A tryptophan sits at the start of a short strand in the target, a GIY-YIG domain-containing protein from Hyphomicrobiales. That strand, with nearby helices and loops, forms the site for the nanobody followed here. Every structure and every effect on binding is computed, and none has been measured.

Target sequence: MNAWVYILASRPDGALFVGTAEDLVGRVYHHRARVPAGFSLGHAMQRLVWYAAFDRVEAAMAFARDLRRRHRHAKVRIIEAMNPDWDDLYPEVT

Starting nanobody: EVQLVESGGGLVQAGDSLRLSCTASGRTLYKATVAWFRQAPGKEREFVSVINELLEYTDYADSVRGRFSISADSAKNTVYLQMNSLKPEDTAVYYCAVSPSSRFSGQPTPNAYPHWGQGTQVTVSS

Predicted complex (target, then binder):
Amino acid sequence: MNAWVYILASRPDGALFVGTAEDLVGRVYHHRARVPAGFSLGHAMQRLVWYAAFDRVEAAMAFARDLRRRHRHAKVRIIEAMNPDWDDLYPEVT
Amino acid sequence: EVQLVESGGGLVQAGDSLRLSCTASGRTLYKATVAWFRQAPGKEREFVSVINELLEYTDYADSVRGRFSISADSAKNTVYLQMNSLKPEDTAVYYCAVSPSSRFSGQPTPNAYPHWGQGTQVTVSS
Repeated sequence: MNAWVYILASRPDGALFVGTAEDLVGRVYHHRARVPAGFSLGHAMQRLVWYAAFDRVEAAMAFARDLRRRHRHAKVRIIEAMNPDWDDLYPEVT
Repeated sequence: EVQLVESGGGLVQAGDSLRLSCTASGRTLYKATVAWFRQAPGKEREFVSVINELLEYTDYADSVRGRFSISADSAKNTVYLQMNSLKPEDTAVYYCAVSPSSRFSGQPTPNAYPHWGQGTQVTVSS
């Protein structure tokens, strides 16, 4: 059973959120749907900028926990190695 | 085009150690997922260990955890498998395999890896 670790961003080089999911598409859809119509936080975590698959849920959870502890520049390096322009990757996974 | 060259196999006694090397040419291993697999006579190819240097990620099959250690030297474009406390059941041909995609780290199936070395024989006598 696969699990995913993913990173959402509010904008290119913006605020970052690290999450885990067994259903990547469904989880990211949920994040994108959380901002009610007519209400903007300006920092909504809707842009999927990085993801990786793991073969076990426990491996994904351990990696995510470790990734959250890393300095921002380490997360940015990981994002930009795969996604140098910080494109929203959500259309690619749906 | 990537080429993988394994080395370090041989014949040893139970309890001995060996270090296998996998050196790549034509492509950097830094962002790649690099795995070791092994195939014993009459068995299917099985996962041993995996590393992705960019992600700072390693993992091991339960049968080798605590005895084997995987590492990388990006300057030499080489991945190592240190095999300690070897047992007769570790006898196999060991293969280095590479997937250039960082999206699939830790996948334990051979089908996840498009590039393979020729293999190096490890034989552990009791």

Residues are numbered sequentially along each chain, without an antibody numbering scheme. Each step makes one or two swaps in the reference, meaning the best binder so far.

What happens with S to I at position 99, a site in the binder's CDR3 loop where serine makes no lasting contact with the target?

Result: The modelled interaction gets stronger, and I99 joins the reference. Isoleucine makes no lasting contact either, so the interface does not explain the gain.

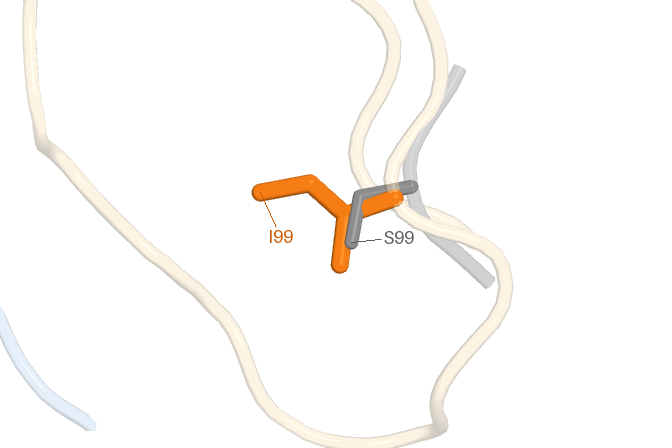
S to I at position 99, old side chain gray and new orange; target residues, blue in close-ups, are here too distant to draw. Dashes in these pictures mark polar contacts in a single prediction; the discussion ignores those that don't recur across predictions.

The binder's R103, in CDR3, lies against target Y51 and M82. How does R to V at position 103 fare?

Result: The modelled interaction weakens, so arginine stays. Valine only grazes those two residues, and binder E56 loses its packing on target R70. A short side chain probably lacks the reach for this patch.

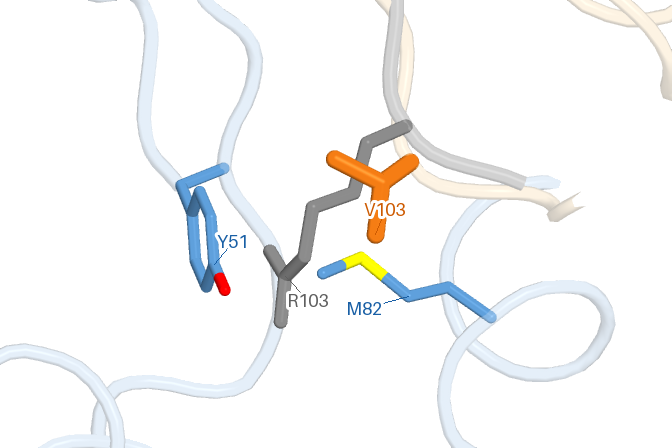
R to V at position 103, with target Y51 and M82.

In CDR2, binder E56 rests on target R70 and forms a salt bridge with R77, while binder Y57 meets target F54 and F63. What follows from E to H at position 56 together with Y to S at position 57?

Result: The modelled interaction is far weaker, and neither swap is kept. The variant cannot be placed reliably, so its contacts are unknown. Losing the charge pair, the aromatic packing or both could be responsible.

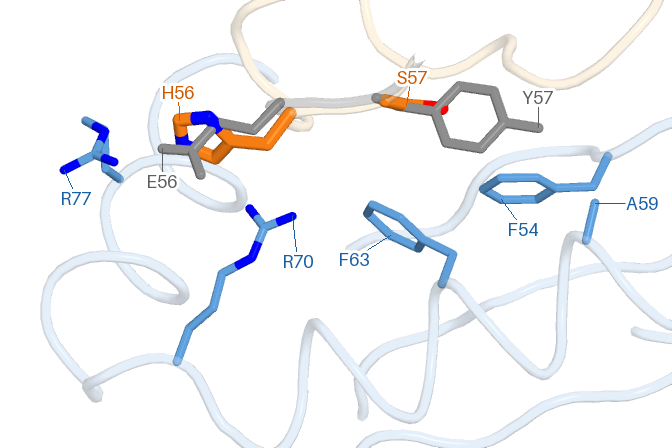
E to H at position 56 and Y to S at position 57, overlaid on the reference pose, with target F54, F63, R70 and R77.

Binder F104 brushes target A53, and binder G106 lightly touches target A53, F54 and D55. What do F to M at position 104 and G to K at position 106 do to this part of CDR3?

Result: The pair greatly weakens the modelled interaction and is dropped. No dependable pose emerges, and the slight original contacts do not reveal which swap matters.

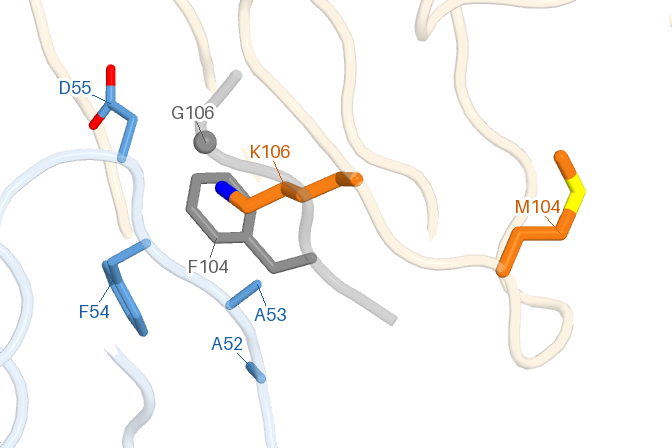
F to M at position 104 and G to K at position 106, overlaid on the reference pose, with target A52, A53, F54 and D55.

What about F to P at position 104 alone, replacing the ring that brushes target A53?

Result: The modelled interaction becomes much weaker, and F104 remains. Proline skims target Y51 and M82. Binder R103 gains a salt bridge with target E92, while binder E56 stops packing on target R70. Proline restricts the backbone and has no amide hydrogen to donate, which may suit a loop beside a target strand poorly.

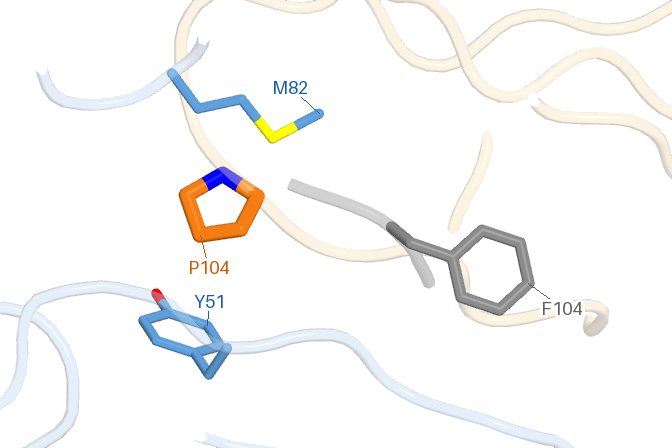
F to P at position 104, the old binder overlaid on the new pose, with target Y51 and M82.

Binder L55, in CDR2, nestles against target W50, F63 and I78, and its backbone hydrogen-bonds to target R70. What comes of L to N at position 55 combined with R to V at position 103, where arginine meets target Y51 and M82?

Result: A far weaker modelled interaction, with no trustworthy pose, leaves the reference unchanged. The valine alone costs less, which suggests that asparagine adds to the damage, plausibly by bringing a polar amide to a hydrophobic patch.

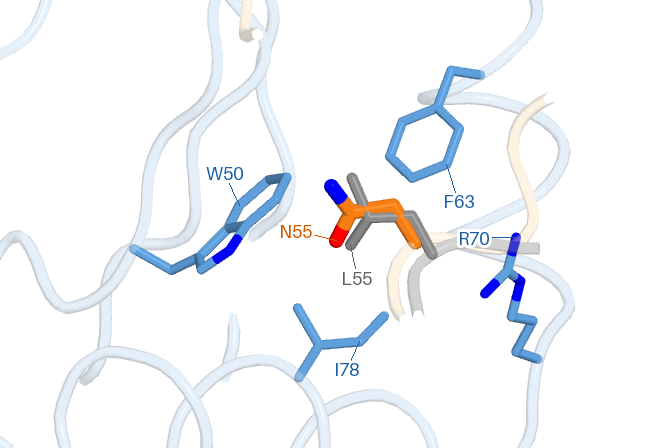
L to N at position 55, overlaid on the reference pose, with target W50, F63, R70 and I78.

Binder G106 has only glancing contact with target A53, F54 and D55. How does the design respond to G to I at position 106?

Result: The modelled interaction is about the same, so the swap is not adopted. Isoleucine packs against target F54 and makes a backbone-to-backbone hydrogen bond with A53, while binder F104 settles onto target W50, A52 and M82. Added contacts evidently do not guarantee a predicted gain.

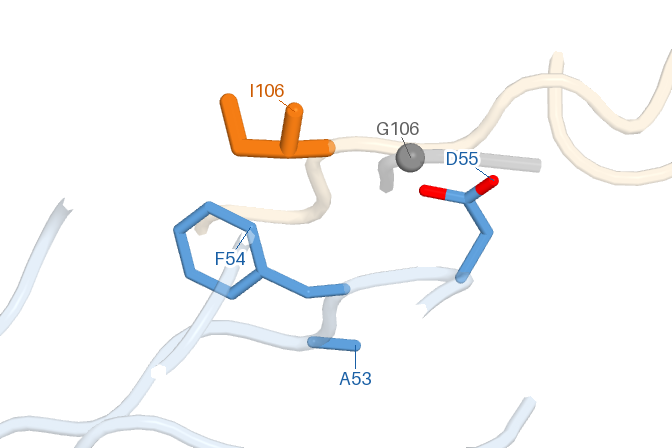
G to I at position 106, with target A53, F54 and D55.

Further along CDR3, binder Q107 grazes target N2 and D55, and binder P108 leans on that same aspartate. What is the effect of Q to S at position 107 with P to E at position 108?

Result: This step strengthens the modelled interaction, and both swaps enter the reference. S107 hardly touches target D55, but E108 hydrogen-bonds to it through the backbone and lies along target R56, forming a salt bridge. Binder T109 also gains a hydrogen bond to target D55, and binder D59 no longer sits close to that like charge. Better charge matching is a likely reason, though neither swap is tested alone.

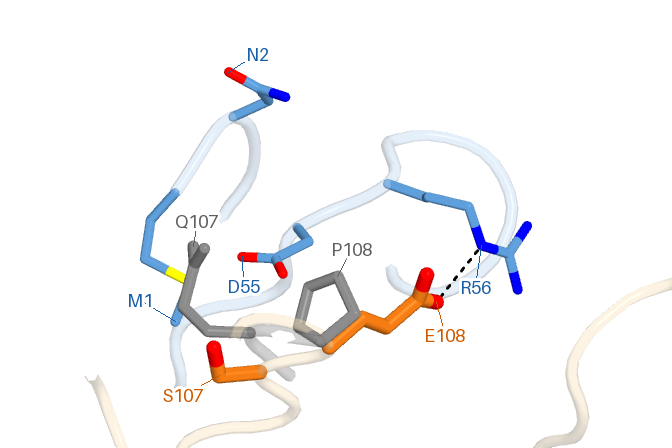
Q to S at position 107 and P to E at position 108, with target M1, N2, D55 and R56.

Binder Y57 rests against target F54 and F63, and binder T109 now hydrogen-bonds to target D55. Where do Y to D at position 57 and T to L at position 109 lead?

Result: The modelled interaction weakens sharply, and both are discarded. There is no reliable pose to inspect. One swap removes an aromatic ring and the other a hydrogen-bonding hydroxyl, so either could contribute.

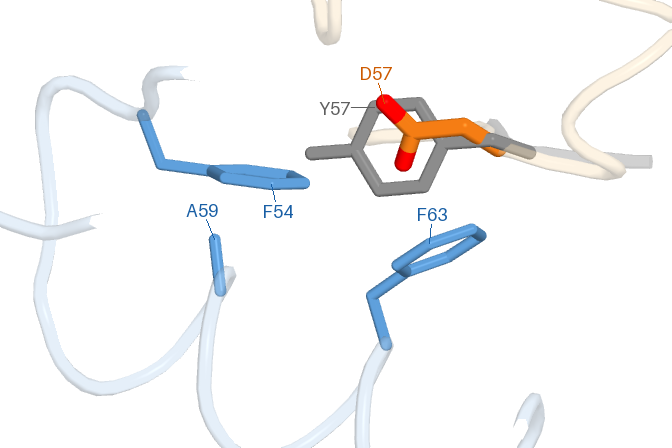
Y to D at position 57 from the paired swap, overlaid on the reference pose, with target F54, A59 and F63.

Binder L54, in CDR2, sits against R77 and A81 on a target helix. What does L to Y at position 54 bring?

Result: The modelled interaction gets weaker, and leucine is retained. Tyrosine packs against target I78 and A81 and makes a backbone hydrogen bond to R77. These contacts do not explain the loss, although the larger ring may fit less comfortably beside the helix.

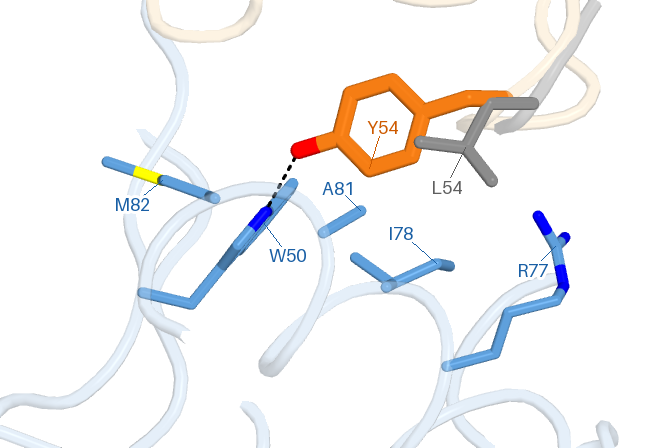
L to Y at position 54, with target W50, R77, I78, A81 and M82.

How does P in place of leucine behave one residue along? The swap is L to P at position 55, where leucine contacts target W50, F63 and I78 and bonds through its backbone to R70.

Result: With a much weaker modelled interaction, the swap is rejected. Proline keeps target F63 and I78 but loses W50 and the bond to R70, while binder F104 comes to lie on target W50 and F63. Taken with the asparagine variant, this suggests that both leucine's hydrophobic bulk and its ordinary backbone matter.

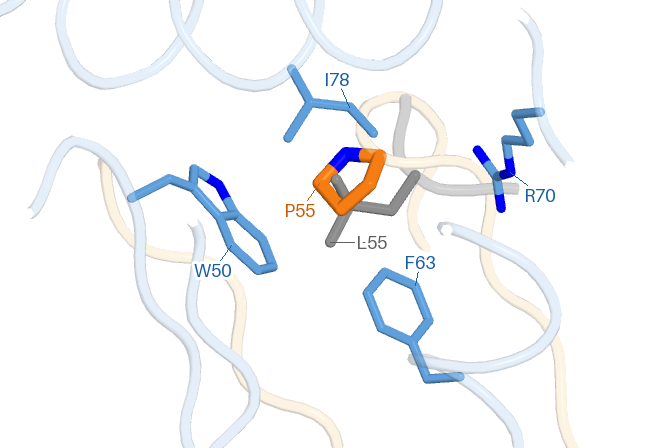
L to P at position 55, with target W50, F63, R70 and I78.

What does Y to D at position 57 do on its own, replacing the ring that meets target F54 and F63?

Result: The modelled interaction is again far weaker, with no credible pose, and Y57 stays. This swap is therefore enough for a large loss without any change at 109. A small charged group is probably a poor partner for two phenylalanines.

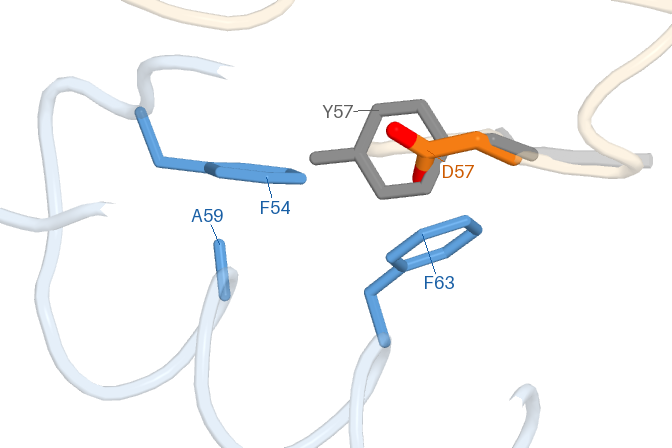
Y to D at position 57 alone, overlaid on the reference pose, with target F54, A59 and F63.

In the current reference, binder R103 forms a salt bridge with target E92. What happens with R to G at position 103?

Result: The swap weakens the modelled interaction and is set aside. Glycine makes a backbone-to-backbone hydrogen bond with target A53, but the salt bridge is gone, as is the bond from binder T109 to target D55. Binder R65 moves clear of the like-charged target R56, apparently without making up the difference. As with valine, arginine's reach and charge seem to be missed.

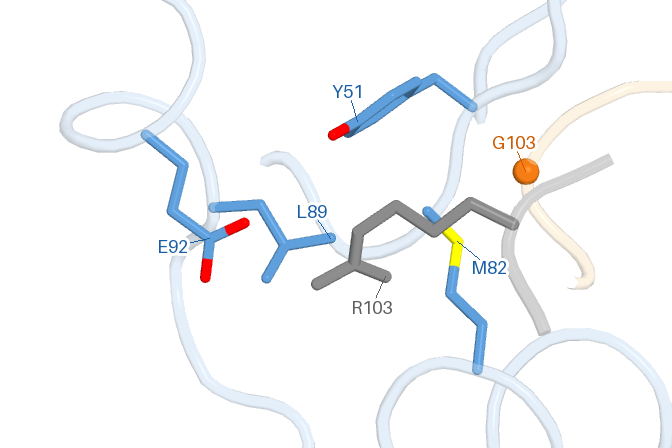
R to G at position 103, with target Y51, M82, L89 and E92.

Binder S107 only just reaches target D55. How does S to N at position 107 compare?

Result: The modelled interaction holds roughly level, and serine stays. Asparagine touches target D55 just as lightly, so either small polar residue seems acceptable.

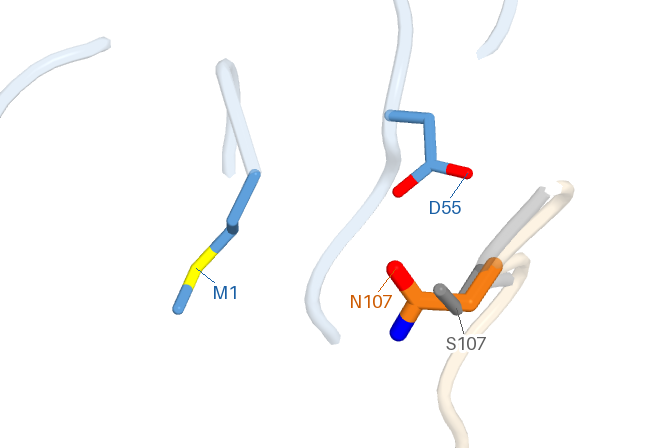
S to N at position 107, with target M1 and D55.

Binder S102 skims target A81 and M82, next to the salt bridge from binder R103 to target E92. What follows from S to P at position 102 with R to Y at position 103?

Result: The modelled interaction gets far weaker, and the reference stands. Proline grazes target M82, while tyrosine packs against target Y51 and M82 and pairs backbones with A53, without the salt bridge. Binder L55 gains target A52 but loses I78 and its bond to R70. Binder E56 gains a salt bridge to target R70, and binder F104 meets target A53. The lost charge pair and disturbed L55 may outweigh these additions, but the two swaps cannot be separated.

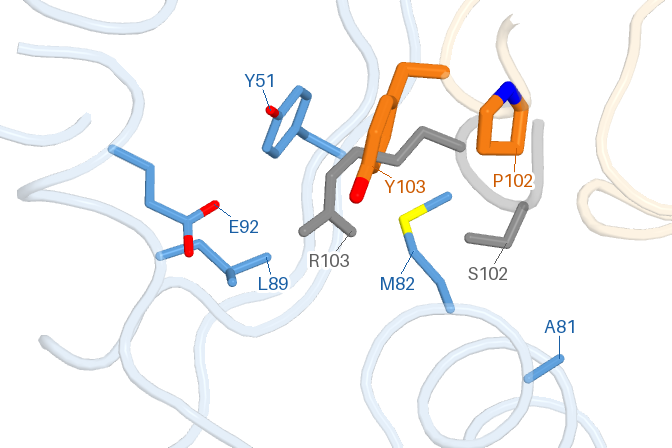
S to P at position 102 and R to Y at position 103, with target Y51, A81, M82 and E92.

Binder S105, in CDR3, makes faint contact with target A53. What is the effect of S to I at position 105?

Result: The modelled interaction grows stronger, and I105 is carried forward. Isoleucine lies against target A52 and F54 and makes a backbone-to-backbone hydrogen bond with A53. Binder R103 gains bonds to the backbone of target Y51 and A53, and binder L54 reaches target M82, although binder T109 loses its bond to target D55. Isoleucine is hydrophobic and favors an extended backbone, which may help the loop lie along the strand.

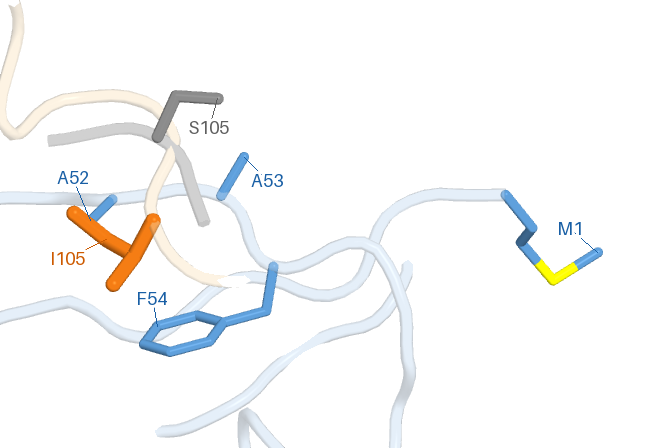
S to I at position 105, with target M1, A52, A53 and F54.

Binder G106 still only brushes target A53, F54 and D55. How does G to I at position 106 fare in this reference?

Result: This time the modelled interaction gets stronger, and the swap is kept. I106 packs against target F54 and pairs its backbone with both A53 and D55. Binder R103 gains a hydrogen bond to target Y51 and a salt bridge with E92, and binder F104 meets target W50. Binder L54 gives up packing on target A81 and M82, as binder S102 does on M82. Since the same swap makes little difference earlier, the intervening changes at 105, 107 and 108 may position the loop to benefit.

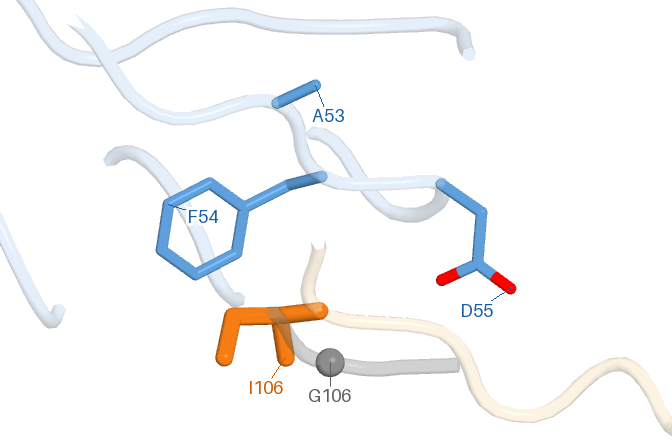
G to I at position 106 in the updated reference, with target A53, F54 and D55.

Binder Y57 still rests on target F54 and F63. What does Y to F at position 57, which removes only the hydroxyl, do?

Result: The modelled interaction is essentially unchanged, and tyrosine remains. Phenylalanine keeps both contacts, while binder R65 comes near the like-charged target R56. Set beside the aspartate result, this suggests that the ring matters and the hydroxyl is dispensable.

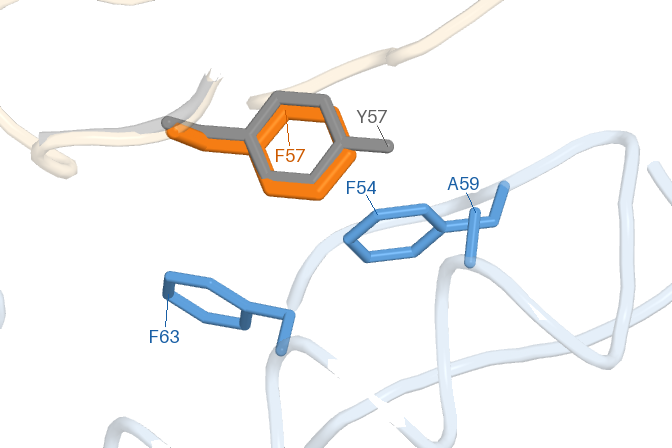
Y to F at position 57, with target F54, A59 and F63.

The best design overall carries S to I at positions 99 and 105, G to I at position 106, Q to S at position 107 and P to E at position 108. Its modelled interaction is far stronger than that of the starting nanobody, and its interface is predicted with confidence.

Final nanobody: EVQLVESGGGLVQAGDSLRLSCTASGRTLYKATVAWFRQAPGKEREFVSVINELLEYTDYADSVRGRFSISADSAKNTVYLQMNSLKPEDTAVYYCAVIPSSRFIISETPNAYPHWGQGTQVTVSS

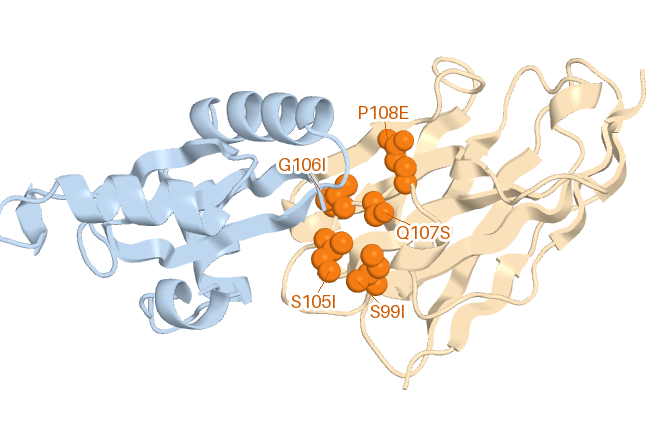
The whole final complex, target pale blue and binder pale orange, with side chains that differ from the start as orange spheres.

In CDR2, the predictions favor leucine at 55 against target W50, F63 and I78, and an aromatic ring at 57 against target F54 and F63. Leucine is preferred to tyrosine at 54. Glutamate at 56 pairs with target R77, though it is never changed alone.

In CDR3, they favor a hydrophobic stretch whose backbone bonds to target A53 and D55. In the final model, binder F104 covers target W50, A52 and M82, binder I105 touches target M1, and binder I106 lies on target F54. Matching charges flank this stretch: arginine at 103 for target E92, and glutamate at 108 for target R56, introduced alongside a small polar residue at 107. Isoleucine at 99 is favored without steady contact.

The predictions argue against proline at 55 or 104, small polar or charged replacements at 55 or 57, and short side chains at 103. They also favor judging the residues along the target strand together, since the value of isoleucine at 106 depends on the rest of the loop.